# Side-chain edits at the interface of a nanobody with PAI 2

The target was protease synthase and sporulation protein PAI 2 from Hydrogenophaga.

Target sequence: MYVPPHHRFDDRAAQLDLIDAHPLGTWVCLGADGLTASHRPFVLDRNRGNHGTLSVRIDPDDAGARAVPAGAPSLIVFHGPQAYISPGWYPGKAEHGRVVPTWNYVVVHAHGAVRWTADGAGIEIAIQRLEGKLKASQDEARADREGTVVGLTASGSEAARTMAALVQHALNTSPH

Starting nanobody, numbered sequentially along the chain rather than by an antibody scheme: EVQLVESGGGLVQAGGSLRLSCVASGITISKRAMAWYRQPPGNERDWVATIVTKLKLYADSVKGRFTVSRDNAKNTLYLQMNSLEPEDTATYYCWDLEDRIWGQGTLVTVSS

All structures and binding outcomes described here were predicted by computation, and none was measured.

## CDR1 and CDR3 near target R161

Introduced into the starting nanobody, R32Y produced a predicted loss in binding. In CDR1, R32 lay close to the like-charged target R161, so a neutral side chain might have relieved repulsion. The mutant, however, could not be placed reliably on the target, and the original contacts did not explain why tyrosine fared worse. The starting design remained the parent sequence, the best design so far and the one on which the next mutant was built.

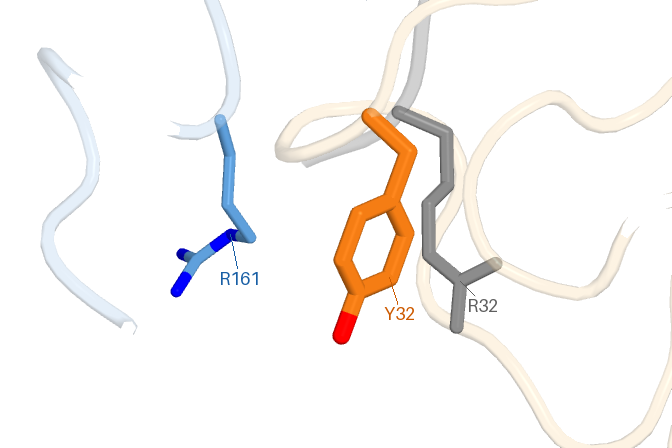
Binder edit R32Y near target R161, with the old side chain in gray, the new one in orange and the target in blue. Throughout, dashed lines are the polar contacts of just the one model drawn; the text follows the consensus of the predictions, so the two can differ.

The E98K+R100Y change severely hurt predicted binding. In the parent sequence, CDR3 residue E98 formed a salt bridge with target R161, while binder R100 hydrogen-bonded to target Q168. No dependable binding geometry emerged for the mutant. Placing lysine opposite an arginine plausibly turned attraction into repulsion, although the tyrosine may have shared responsibility.

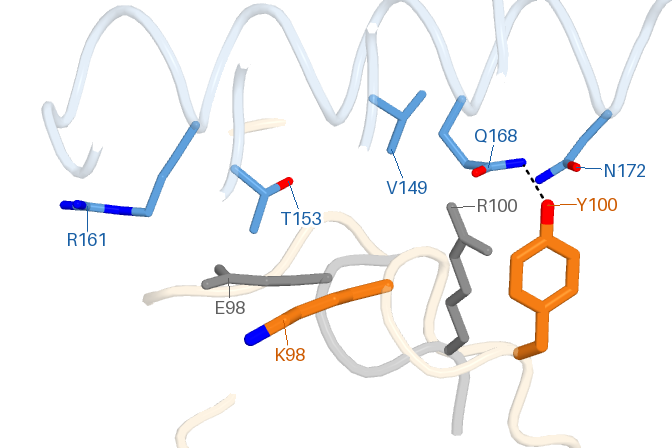
Binder edits E98K+R100Y with target V149, T153, R161, Q168 and N172.

## CDR2 and CDR3 along the target helices

Under T50N+K56R, modelled binding was essentially unaffected. CDR2 residue T50 had packed against target H169 and hydrogen-bonded to it, whereas N50 only grazed target A165 and H169. Binder R56 kept the backbone hydrogen bond that lysine had made to target D17 and added a salt bridge to it, but also approached the positive target R46. A loss at one position may have offset a gain at the other. Neither edit was retained.

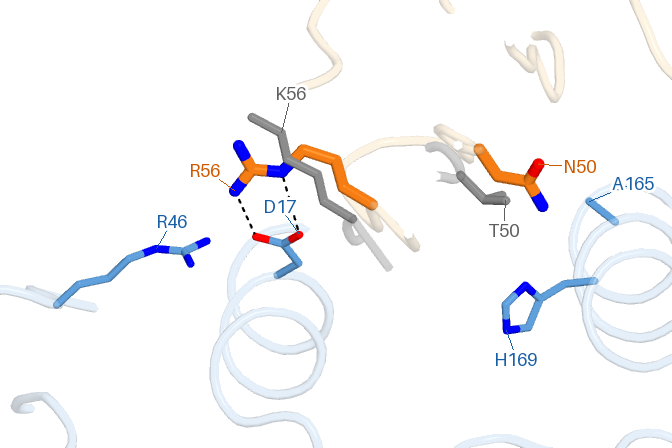
Binder edits T50N+K56R with target D17, R46, A165 and H169.

The E98Y mutant was expected to bind more weakly than the parent sequence. Tyrosine removed the carboxylate that had paired with target R161, and the position of the nanobody became uncertain. Because this edit was made alone, it gave direct support for glutamate at binder position 98, most likely on account of the salt bridge, although the aromatic bulk may also have been unwelcome.

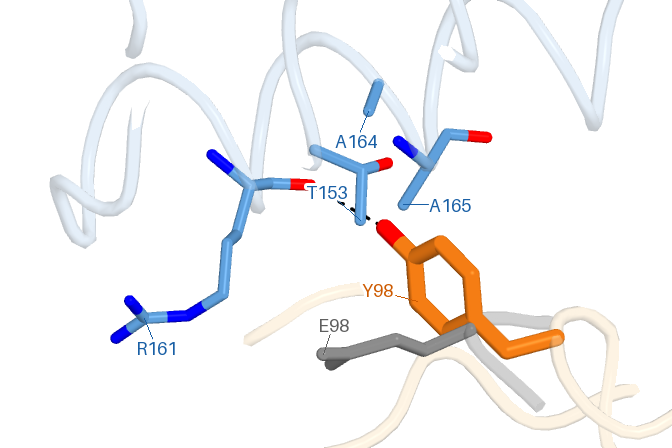
Binder edit E98Y with target T153, R161, A164 and A165.

Introduced into the parent sequence, K54G+R100P produced little net change in predicted binding. CDR2 residue K54 had rested against target A21, while glycine made only marginal contact with target D17 and A21. Proline gave up the hydrogen bond from binder R100 to target Q168 and found no consistent partner. The backbone hydrogen bond from binder K56 to target D17 also disappeared, as did the salt bridge from framework K63 to target D11. These contacts were apparently either dispensable or compensated in some way that was not evident. The parent sequence was kept.

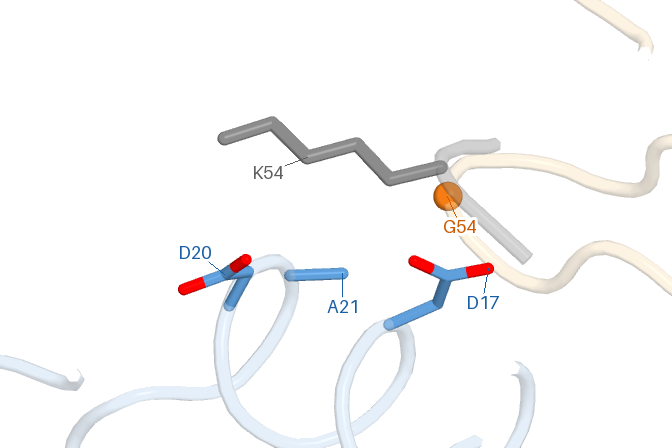
Binder edit K54G with target D17, D20 and A21.

The T50Y+L55V change greatly hurt computed binding. In CDR2, T50 had engaged target H169, and L55 had lain against the hydrophobic target residues F9 and A14. The mutant yielded no trustworthy complex. Tyrosine may have been too large for the space beside the histidine, and valine too short to reach the partners of leucine, but the two effects could not be separated.

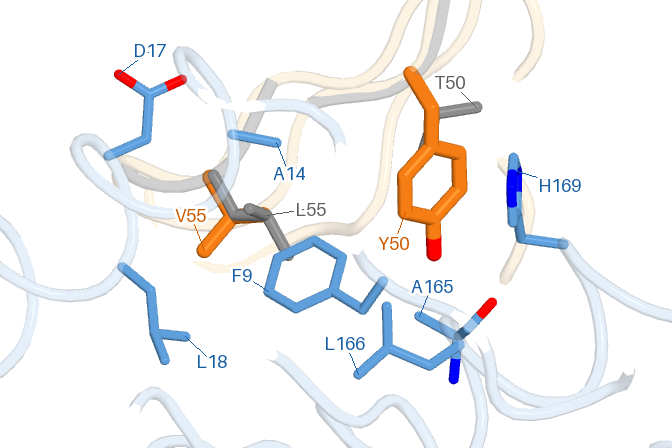
The T50Y+L55V mutant overlaid on the parent pose, with target F9, A14, L18, L166 and H169.

Under R100Q, predicted binding was better. The CDR3 arginine's hydrogen bond to target Q168 was lost, and glutamine merely brushed target V150. New packing appeared elsewhere, with binder V52 against target A165, binder L97 against target V149 and binder E98 against target T153. The shorter, neutral side chain may have let the loops settle closer. Loss of charge was not necessarily sufficient, since tyrosine and proline had brought no gain here, albeit alongside other edits. R100Q entered the parent sequence.

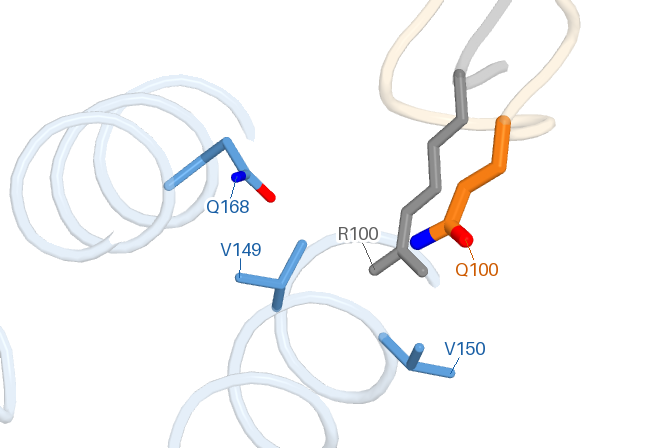
Binder edit R100Q with target V149, V150 and Q168.

## The CDR2 loop and its neighbours

The A33Y+L55D mutant was expected to bind far more weakly than the new parent sequence. CDR1 residue A33 had lain just within reach of target A165, and binder L55 had packed against target A14 and L166. With both replaced, the nanobody had no well-defined placement. Burying a carboxylate among nonpolar groups is costly, which offered one explanation, and crowding by the tyrosine offered another.

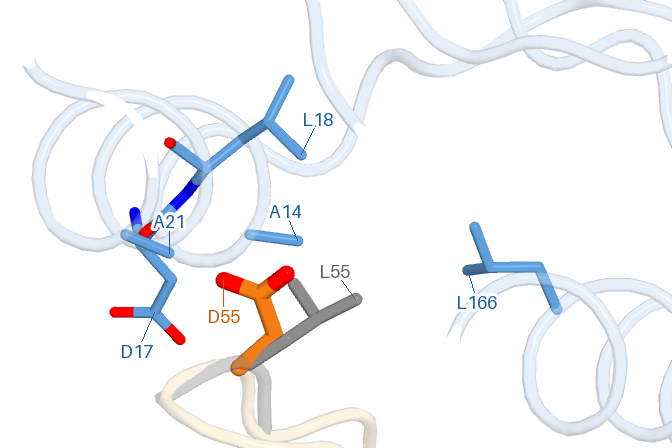
Binder edit L55D, with the mutant overlaid on the parent pose, beside target A14, D17, L18, A21 and L166.

Introduced into the parent sequence, K54L+L55Y produced a loss in modelled binding. Binder K54 had packed against target D20 and A21, of which leucine kept only A21. Binder Y55 exchanged target A14 and L166 for L18 and P81 and hydrogen-bonded to target H22. Meanwhile, binder K56 lost its backbone hydrogen bond to target D17, and binder L97 left target V149. The ring thus found partners of its own, but perhaps only by displacing the loop.

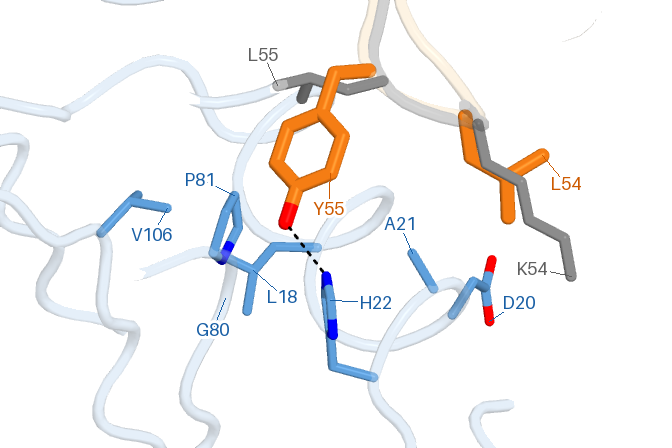
Binder edits K54L+L55Y with target L18, D20, A21, H22 and P81.

The T53D+K56R change helped predicted binding. CDR2 residue T53 had packed against target E158, whereas aspartate made only slight contact with target A21. Binder R56 again added a salt bridge to the backbone hydrogen bond with target D17, despite the nearby target R46, while binder L97 lost its packing against target V149. The salt bridge was a plausible contributor, but K56R had given no net gain when paired with T50N, and neither edit was tested alone. Both T53D and K56R were carried forward.

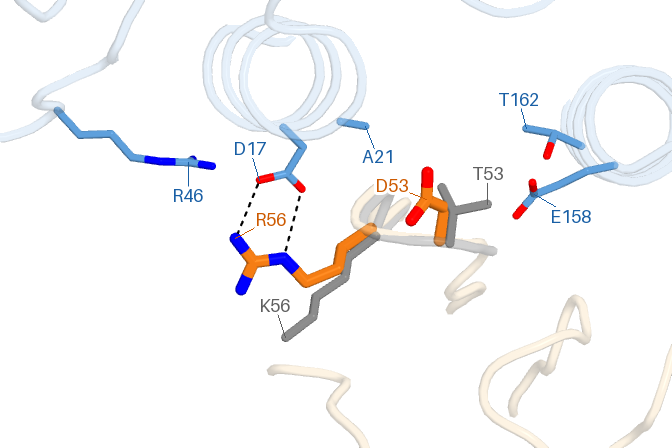
Binder edits T53D+K56R with target D17, A21, R46, E158 and T162.

Under V52H+L55P, computed binding was far worse. In the parent sequence, V52 packed against target T162 and A165, and L55 against target A14 and L166. The mutant adopted a different pose, in which both new residues met target E146 and V150, and the histidine also packed against target V149 and hydrogen-bonded to target Q168. The move suggested that a polar ring and a backbone-constraining proline together could not sustain the original hydrophobic fit of CDR2.

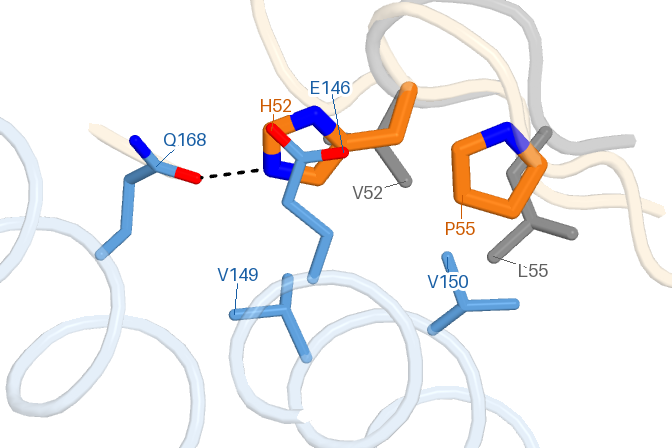
Binder edits V52H+L55P, with the parent binder overlaid on the new pose, beside target E146, V149, V150 and Q168.

## The surface around target A165, L166 and H169

The A33D+L97I mutant was expected to bind less tightly than the parent sequence. Binder D33 packed against target A165, which alanine had scarcely reached. In CDR3, I97 kept the contacts of leucine with target A165 and Q168 but not A164. Elsewhere, binder T50 gained packing and a hydrogen bond with target H169, and binder V52 shifted from target T162 to L166. Framework W47 parted from target N172, and binder K54 from target D20. These mixed changes identified no single cause, although a charge pressed against a methyl group was probably unfavourable.

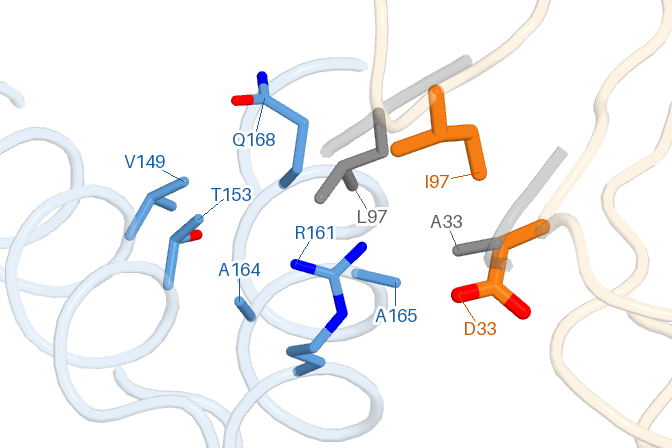
Binder edits A33D+L97I with target V149, T153, R161, A164, A165 and Q168.

Introduced alone, L57Q produced a large loss in predicted binding. CDR2 residue L57 had packed against target H169, and with glutamine in its place no convincing arrangement of the complex was found. Leucine can offer a histidine ring a nonpolar surface, whereas a buried amide needs hydrogen-bond partners. This packing was therefore inferred to be an important support of the interface.

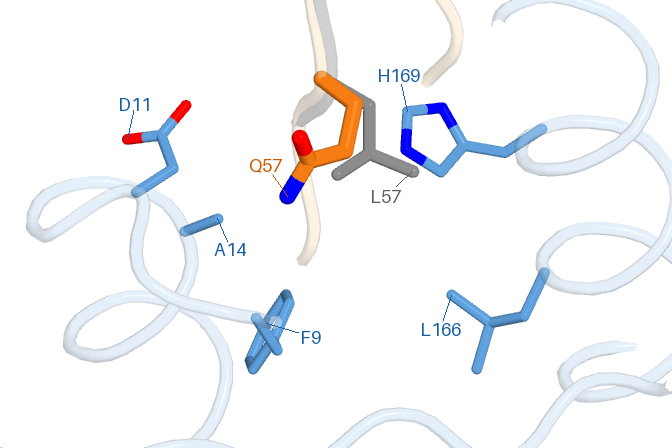
The L57Q mutant overlaid on the parent pose, with target F9, D11, A14, L166 and H169.

The V52I+L55F change sharply hurt modelled binding. Binder I52 retained the contacts of valine with target T162 and A165 and added L166. Binder F55 kept target L166 but exchanged A14 for L18. Both edits preserved hydrophobic packing, so the contacts alone did not account for the size of the loss. Two enlarged side chains converging on target L166 may have overfilled the space.

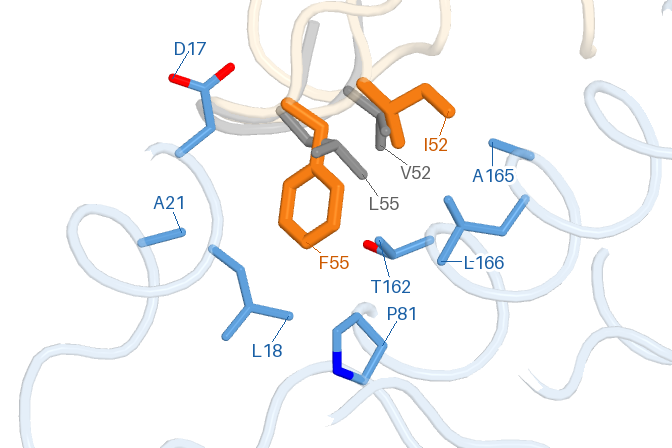
Binder edits V52I+L55F with target L18, P81, T162, A165 and L166.

Under A33G+L55I, predicted binding was far better. Binder G33, like alanine, only skimmed target A165, while binder I55 packed against target F9 and L18 in place of A14 and L166. Binder T50 gained packing and a hydrogen bond with target H169. The improvement came even though binder R32 moved close to target R161, and binder W47, V52 and K54 lost contact with target N172, T162 and D20, respectively. Isoleucine has the volume of leucine but branches nearer the backbone, which may have suited this patch, and glycine may have given CDR1 room to adjust. Neither contribution was isolated, and both edits were kept.

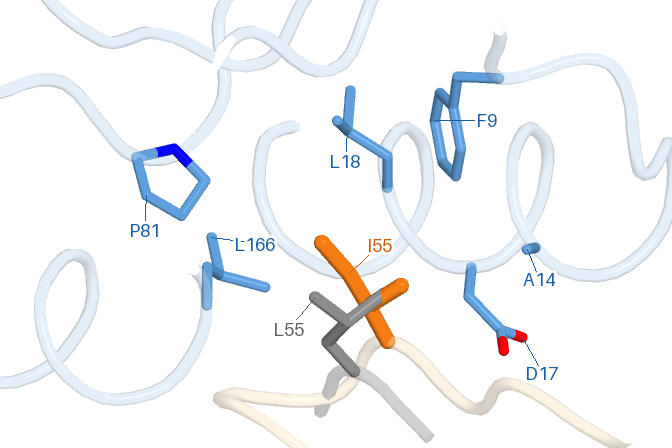
Binder edit L55I with target F9, A14, D17, L18, P81 and L166.

## The interface as a whole

The best design carried A33G+T53D+L55I+K56R+R100Q. It was predicted to bind far better than the starting nanobody, and its interface was modelled with confidence.

Final sequence: EVQLVESGGGLVQAGGSLRLSCVASGITISKRGMAWYRQPPGNERDWVATIVDKIRLYADSVKGRFTVSRDNAKNTLYLQMNSLEPEDTATYYCWDLEDQIWGQGTLVTVSS

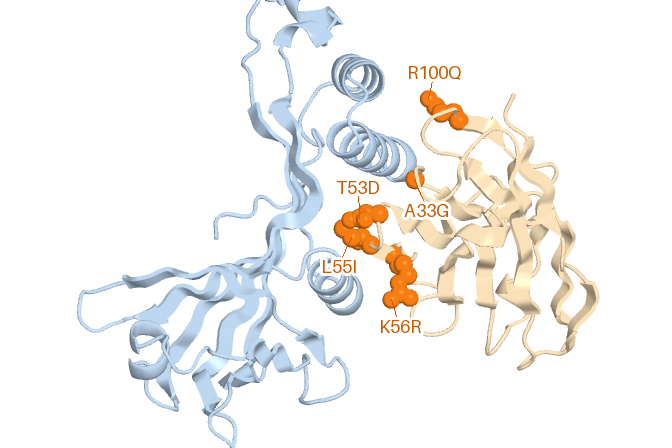
The final complex, with the target in pale blue, the binder in pale orange and the side chains that differ from the start as orange spheres.

The predictions favoured a binder that presented compact, mostly aliphatic side chains to the target helices. Single edits gave the clearest support to binder L57 against target H169, binder E98 opposite target R161, and glutamine over arginine at binder position 100. They also favoured arginine over tyrosine at binder position 32, despite the neighbouring like charge.

In the final model, target H169 was further surrounded by binder W47, L97 and the hydrogen-bonding T50, while binder V52 covered target A165 and L166, and framework K63 paired with target D11. Evidence from paired edits favoured isoleucine at binder position 55, against target F9 and L18, together with glycine at 33. It likewise favoured arginine at binder position 56, paired with target D17, together with aspartate at 53, which in this model hydrogen-bonded to target H22.

The predictions argued against removing the acid at binder position 98 or placing a polar amide at 57. Less directly, they disfavoured bulky or charged residues at 33, an aromatic ring at 50, enlargement at 52, and aspartate, proline, valine or aromatic residues at 55. Hydrophobic side chains of matching size and shape appeared to serve this surface better than larger ones that merely reached new partners.